# Fitting a minibinder to a BFN domain

A protein surface that mixes hydrocarbon with charge makes competing demands on a partner. Nonpolar side chains gain from being covered, while charged groups and exposed backbone must be repaid for any water they lose. The BFN domain-containing protein from Bacteroidota offers such a surface, here to a helical minibinder of 78 residues. All structures and binding effects below are computed, and none has been measured.

Target sequence: MSEKIQLNIIGLTTGHSQKNSYTLILGEVEGDLKLPVVIGSYEAQSIALVIEGLKPQRPLTHDLMFDLIEKYDVVLKEVVIDNLVEGVFYAKLITEREGITFDIDSRTSDAIALALRANCPIYTYKNILDDAGIIYEKEVSEPEAPQHKKESKPKSSKNDLSTLSIEKLNLELEKAIQVEDYDKAALIRDEINKRV

Starting binder: EEKISAEKASDYLMEKVKDDPLLQYFVTVIFNLLGDEGIEEVSLDEFLKVLSNFKGKSFKEKRKIFINAFKEFLRLNQ

A model of the two together, with the target as the first chain:
């Protein structure tokens, strides 16, 4: 197992580009990495209600689940985001009852929703942070003006664009954009930029 | 400056990474974060840069390309 890292909830964003998805932002308690987790709208609502301190008139699913946990004398000790497989985060609930520990498989969104209600710690592993973590404030290598030469000679394999006039390249660029062939547009853009 | 809708850019990039679920995750995250900032269109020039730099790169290099593109999309949309 990789090193276990404690997380806190940084915030929750609304995804405009992908309908019915939200991004839950978790951050290292003692570090700068953020772990963004894409979740569904219902789970986002459940999490947001707890963050905002709002109580619905009727218990929602996660409220009911937590009530059951408590009524049967189960302690939710912690939750662990313990695997990332093909872009899907896996979590487990570390529970205890009468001295016996059970690890219960869970979606990360459900685990976080319960952890908030239980006020228990949230963990992941260093290898998961290394693979999926991001740093917004890490502009450590200030981008120097790219040293990319305008006249570098990449080996273009597409239609030998180097033989076309600049006027023809601009026409082909407009056509590529109009038909939404952005791969071709990128190649034509690169060729135009070499000559200027 | 010419623009492309964030939705079109997202759909196009998602197709480019259709065989790599972890890269799909990053495309989703980036465009969700842009949407949270109210950004519905992104620089076409920056988008085309992503496409031209993407080919033949490792996973970690492609991740860096996406994170850098996100920062530029934010900066240019102020």
């Amino acid at each position: 197992m990789s090193e276990k890292i404690q997380l806190n909830i940084i915030g929750l964003t609304t995804g405009h580009s992908q309908k019915n998805s939200y991004t839950l932002i978790l951050g290292e308690v003692e570090g700068d990495l953020k772990l963004p987790v894409v979740i569904g709208s219902y789970e986002a609502q459940s999490i947001a209600l707890v963050i905002e301190g709002l109580k619905p008139q009727r218990p929602l699913t996660h409220d009911l689940m937590f009530d059951l946990i408590e009524k049967y004398d189960v302690v939710l000790k912690e939750v662990v985001i313990d695997n990332l497989v093909e872009g899907v985060f896996y979590a487990k609930l570390i529970t205890e009852r009468e001295g016996i520990t059970f690890d219960i498989d869970s979606r990360t969104s459900d685990a976080i929703a319960l952890a908030l209600r239980a006020n228990c710690p949230i963990y992941t592993y260093k290898n998961i942070l290394d693979d999926a973590g991001i740093i917004y404030e890490k502009e450590v290598s200030e981008p120097e003006a790219p040293q990319h030469k305008k006249e570098s000679k990449p080996k273009s394999s597409k239609n030998d664009l180097s033989t076309l006039s600049i006027e023809k390249l601009n026409l082909e660029l407009e056509k590529a954009i109009q038909v939404e062939d952005y791969d071709k547009a990128a190649l034509i853009r690169d060729e135009i930029n070499k000559r200027v | 400056e010419e623009k492309i809708s964030a939705e079109k850019a997202s759909d196009y990039l998602m197709e480019k990474v259709k065989d790599d679920p972890l890269l799909q995750y990053f495309v989703t995250v980036i465009f969700n974060l842009l949407g949270d900032e109210g950004i519905e269109e992104v620089s076409l020039d920056e988008f085309l840069k992503v496409l031209s730099n993407f080919k033949g790169k490792s996973f970690k290099e492609k991740r860096k390309i996406f994170i850098n593109a996100f920062k530029e999309f934010l900066r240019l949309n102020q």

Each variant is made from, and compared with, the best design so far, called the template.

## Helix 3 and the target's C-terminal region

The first mutation is L44V, at a helix 3 leucine that rests against the target's Ile177 and Tyr182. If tested, it should come out behind the template. No reliable binding arrangement emerges. Valine is shorter and less suited to a helix, so it may support this hydrophobic contact poorly.

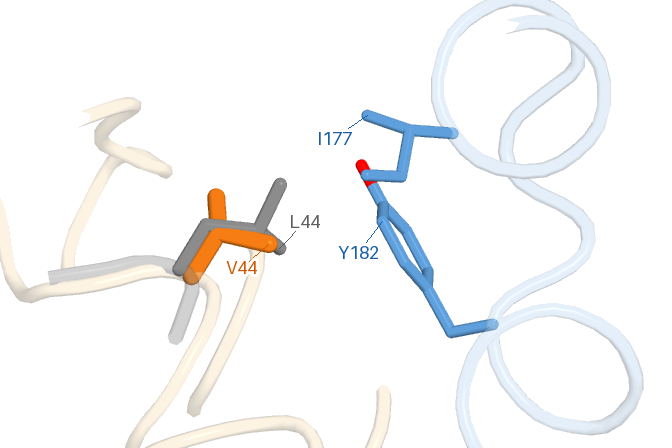
L44V beside target Ile177 and Tyr182, with the old side chain gray, the new one orange and target residues blue. In every panel, a dashed line is a polar contact in that particular model; some don't hold up in repeat predictions, and the text doesn't count them.

## The faces of helices 2 and 4

L22S and F31L come together in helix 2, where Leu22 lies against target Leu84 and Phe31 grazes target Ser17. The pair is predicted to be highly favorable for binding, and this variant becomes the template. Ser22 meets target Glu86 and forms a backbone-to-backbone hydrogen bond with it, while Leu31 brushes target Gly15 and His16. The binder shifts: helix 1 gives up contacts with target Glu180 and Tyr182 and gains others at His16 and Gln18. The new seating may explain the gain, but neither mutation can be credited alone.

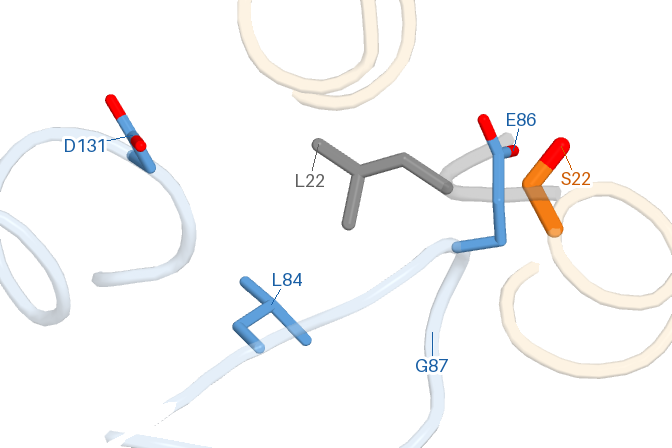
L22S with target Leu84, Glu86, Gly87 and Asp131.

L34F replaces a helix 2 leucine that skims target His16, and its partner F70T replaces a helix 4 phenylalanine with no lasting target contact. For this variant, the interface is predicted to bind far worse. Its placement on the target is uncertain. Since neither original residue has much hold on the target, the pair may disturb the binder's own packing.

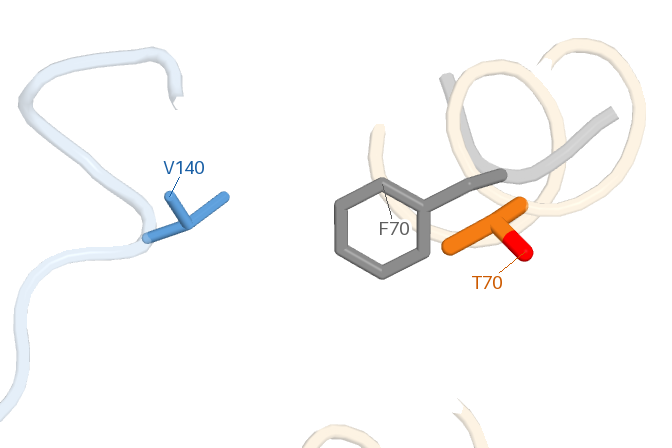
F70T near target Val140, with the variant laid onto the template's pose.

Y25H and E37K both alter helix 2. Tyr25 hydrogen-bonds to the backbone of target Pro36 and nestles among Pro36, Val38, Gly87 and Phe89, whereas Glu37 only grazes target Ser141. If both were made, binding would probably be severely compromised. His25 retains only Phe89, and Lys37 lies against target Tyr136. The smaller, more polar histidine plausibly underfills a hydrophobic patch, although this variant cannot separate the two effects.

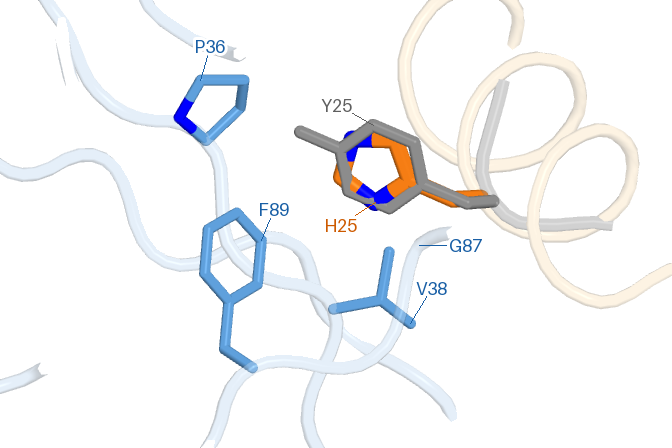
Y25H with target Pro36, Val38, Gly87 and Phe89.

L33Y changes a helix 2 leucine that leans on target Tyr136. If tested, it should fall far behind the template. Tyr33 still reaches Tyr136, but binder Asn32 loses its packing against target Thr23, and binder Arg63 and Phe66 lose target Ile134. The larger ring seems to prise neighboring contacts apart.

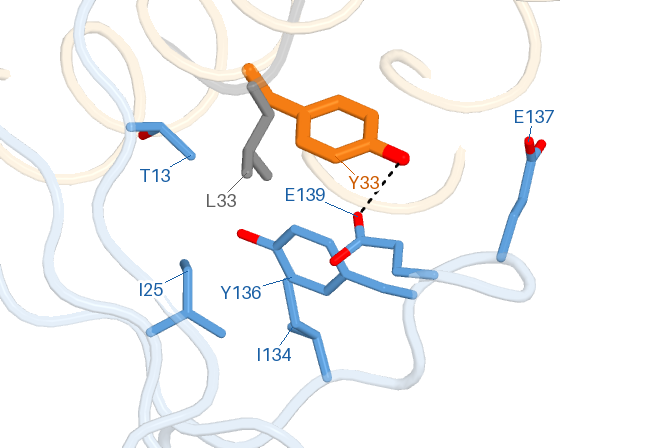
L33Y among target Thr13, Ile25, Ile134, Tyr136, Glu137 and Glu139.

In helix 4, F66W replaces a phenylalanine that sits against target Ile134. The mutation is computed to be unfavorable for binding. Trp66 makes no persistent target contact, and binder Arg63 moves from target Ile134 to Asp131. The indole is perhaps too broad for the space that a phenyl ring occupies.

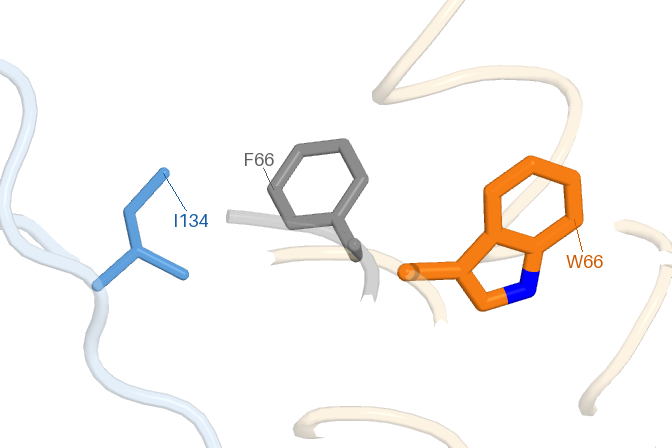
F66W next to target Ile134.

## The His16 loop and the acidic flank

S10Y alters helix 1, where Ser10 touches target Ser17 and hydrogen-bonds to the backbone of His16 and Gln18. For this variant, the interface is predicted to bind better, and it becomes the template. Tyr10 trades those bonds for packing against target Gln18. Elsewhere, binder Ser22 adds a hydrogen bond to target Glu86, and binder Leu33 and Asp36 reach target Val140, though some other contacts with the Ser17 loop lapse. A broad ring may cover this loop more usefully than a small hydroxyl does.

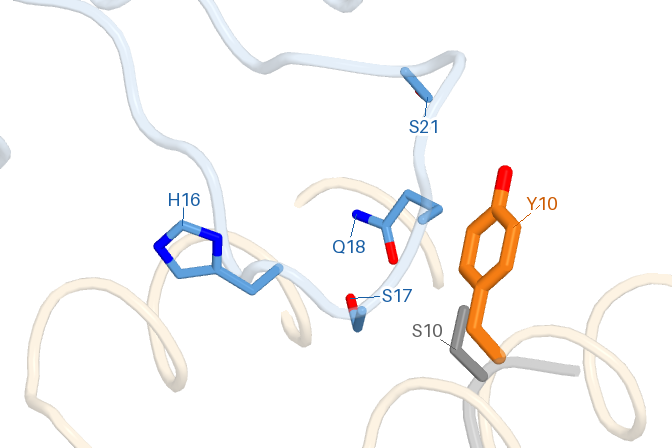
S10Y with target His16, Ser17, Gln18 and Ser21.

G35T adds a side chain to a helix 2 glycine that lightly touches target Gly15. If it were made, binding would probably be about the same, so the template stays. Thr35 merely brushes target His16, suggesting room for a small side chain but little to gain. The recently added Glu86 bond and Val140 contacts disappear without evident cost.

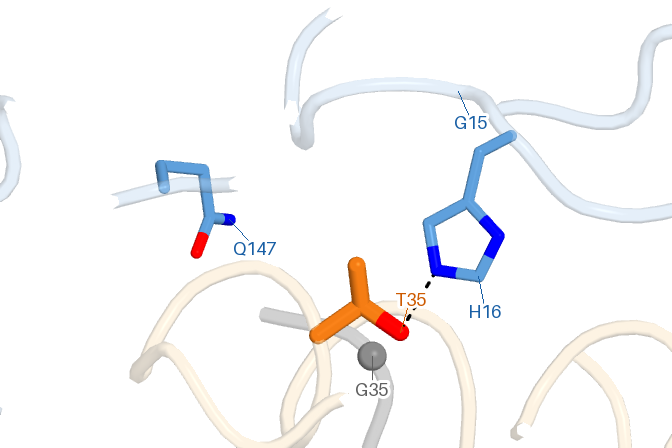
G35T near target Gly15, His16 and Gln147.

K60H replaces a helix 4 lysine at the fringe of target Asp130 and Asp131. If tested, it should trail the template. His60 hydrogen-bonds to the Asp130 backbone, while binder Val29 loses target Thr23. Histidine is mostly uncharged, and the new bond may not repay a lost attraction to the aspartates.

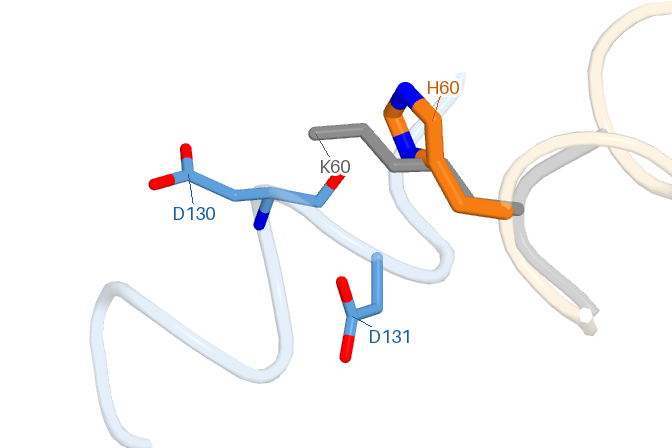
K60H beside target Asp130 and Asp131.

E7Q removes the charge from a helix 1 glutamate that skims target His16 and Ser17. It is predicted to be neutral for binding and is not kept. Gln7 settles against target Gln18, while a few contacts elsewhere fade. Charge apparently matters little at this edge.

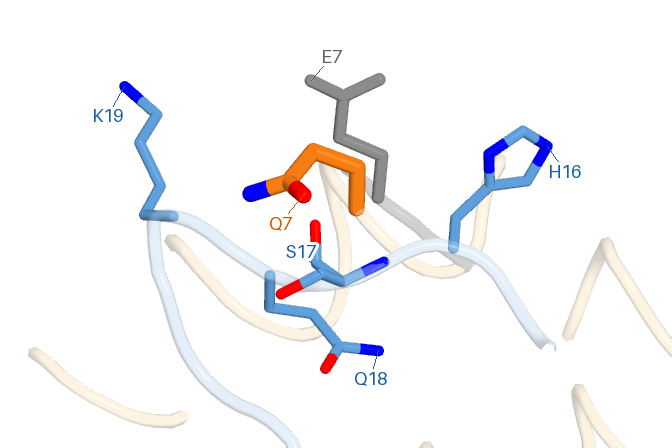
E7Q with target His16, Ser17, Gln18 and Lys19.

F59N replaces a helix 4 ring lodged among target Leu84, Glu86, Gly87, Asp131 and Ala132. For this variant, the modelled interface binds worse. Asn59 only grazes Asp131, and binder Ser22 loses its hydrogen bonds to Glu86. New bonds from the binder to the His16 loop do not compensate. The ring probably both fills this recess and steadies the neighboring backbone pairing.

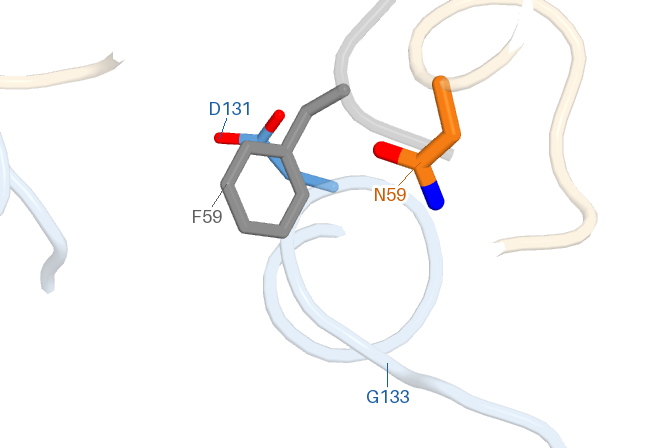
F59N with target Asp131 and Gly133, the old binder laid onto the new pose.

K62R exchanges one cation for another in helix 4, where Lys62 has only a glancing contact with target Glu86. If it were made, binding would probably be essentially unchanged, and the template stands. Arg62 finds no regular partner on the target, consistent with an exposed position that accepts either base.

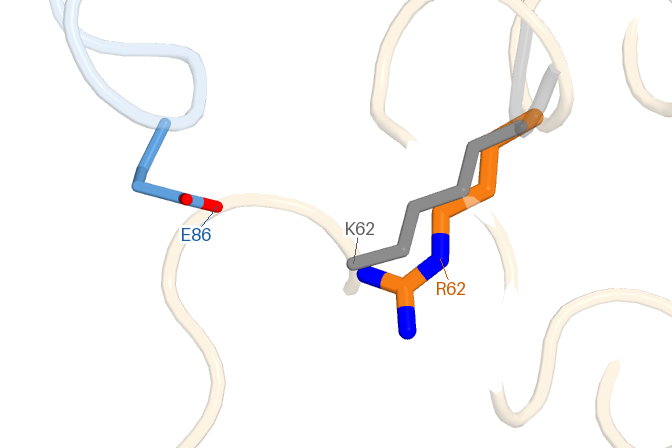
K62R near target Glu86.

## The ends of helix 2 and their surroundings

S22H and D36T change opposite ends of helix 2. Ser22 hydrogen-bonds to target Glu86, while Asp36 touches target Thr13 and Val140 and bonds to the Ser141 backbone. If tested, the pair should come out far behind the template. No dependable pose is found. Histidine could crowd the backbone pairing, and threonine lacks aspartate's carboxylate, but their contributions cannot be told apart.

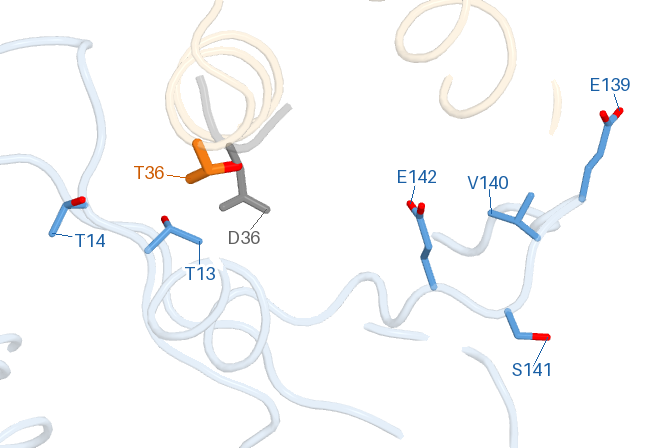
D36T with target Thr13, Thr14, Glu139, Val140, Ser141 and Glu142.

K60Y returns to the helix 4 lysine bordering target Asp130 and Asp131. It is predicted to be unfavorable for binding. Tyr60 hardly engages either aspartate, and binder Tyr10 slides from target Gln18 to His16. As with histidine, the loss of positive charge is a plausible cause.

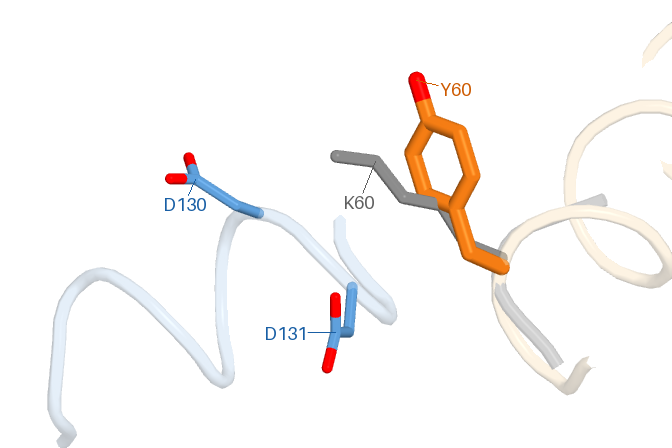
K60Y beside target Asp130 and Asp131.

E7N puts a short amide in place of the helix 1 glutamate near target His16 and Ser17. For this variant, the interface is expected to bind no differently, leaving the template in place. Asn7 brushes target His16 and Gln18. Together with the glutamine result, this suggests a position tolerant of different polar groups.

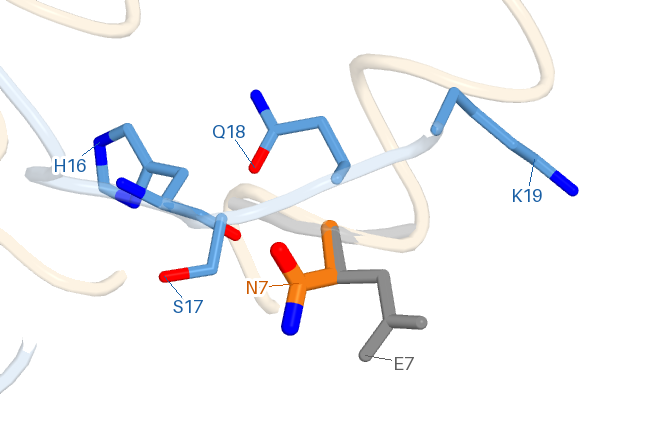
E7N with target His16, Ser17, Gln18 and Lys19.

D36Y, on its own, replaces the aspartate that contacts target Thr13, Val140 and Ser141. If it were made, binding would probably be badly weakened. Tyr36 packs against target Thr13 and Ile25, and the binder shifts, regaining the starting design's contacts with target Glu180 and Tyr182. Binder Tyr10 loses target Gln18, and binder Ser22 loses its backbone bond to Glu86. The ring appears to favor a different seating, and like threonine it cannot supply the carboxylate.

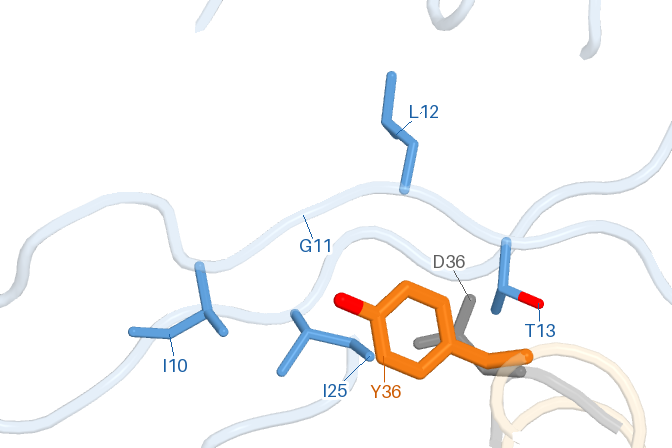
D36Y with target Ile10, Gly11, Leu12, Thr13 and Ile25, the old binder laid onto the new pose.

E37K now appears alone. In the present template, Glu37 hydrogen-bonds to target Tyr136 and forms a salt bridge with Lys138. If tested, the variant should come out ahead, and it becomes the template. Lys37 lies along Tyr136 and bonds to the backbone of target Glu137, while binder Asp36 takes over both the Tyr136 bond and the Lys138 salt bridge. The charge reversal thus seems to preserve the ion pair while adding a cation beside an acidic loop. It also points to Y25H as the likely liability in the earlier pairing, although the templates differ.

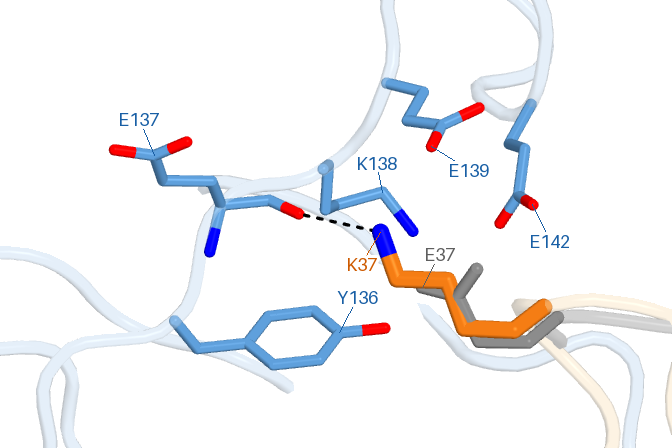
E37K with target Tyr136, Glu137, Lys138, Glu139 and Glu142.

K60Y is repeated on this template, where Lys60 still skirts target Asp130 and Asp131. It is computed to be unfavorable for binding. Tyr60 remains barely in contact, and binder Arg63 exchanges packing on target Ile134 for a bond to the Asp131 backbone. Every replacement tried here removes the cation, which supports an electrostatic explanation.

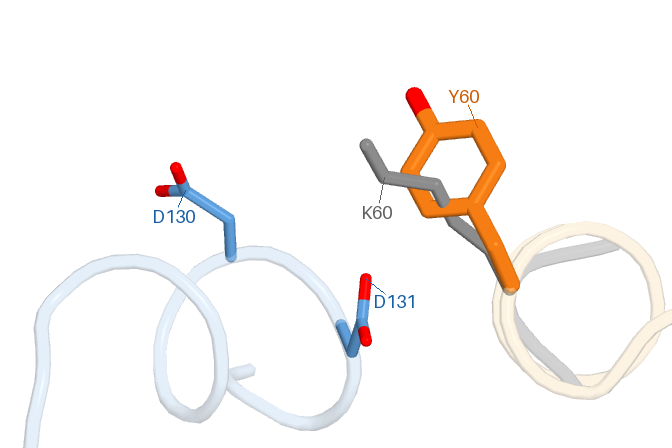
K60Y near target Asp130 and Asp131.

## The assembled interface

The best design carries L22S, F31L, S10Y and E37K. It is predicted to bind far better than the starting binder, with a confidently modelled interface.

Final binder: EEKISAEKAYDYLMEKVKDDPSLQYFVTVILNLLGDKGIEEVSLDEFLKVLSNFKGKSFKEKRKIFINAFKEFLRLNQ

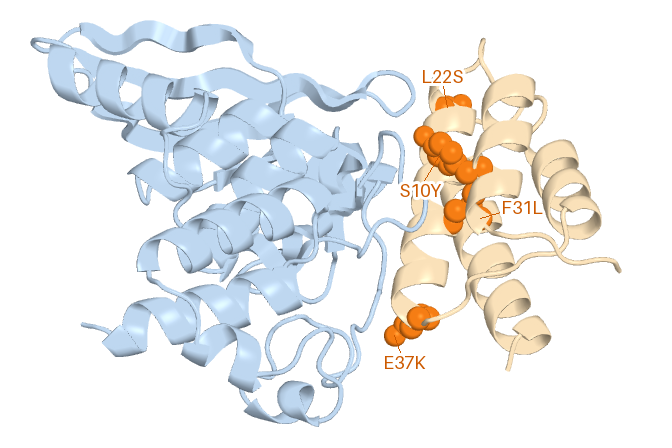
The final complex, with the target pale blue, the binder pale orange and side chains that differ from the start as orange spheres.

The predictions favor a binder that presents helices 2 and 4 with closely fitted nonpolar groups. Binder Tyr25 covers target Pro36, Val38 and Phe89, and binder Phe59 fills the recess by target Leu84 and Ala132. Both positions appear to need a sizeable aromatic ring. Binder Leu33, against target Tyr136, and Phe66, against target Ile134, fare better than the bulkier replacements tried.

Around this core, the predictions favor tyrosine at binder position 10 against the target's Ser17 loop, and a small serine at 22, introduced alongside Leu31, pairing with the target's Glu86 backbone. They also favor the binder's Asp36 and Lys37 along target Tyr136 to Lys138, and a cation at binder position 60 near the target's aspartates. Binder positions 7, 35 and 62 tolerate the modest changes tried. The changes to avoid are shrinking the central rings, enlarging their neighbors, and removing the charges at 36 and 60.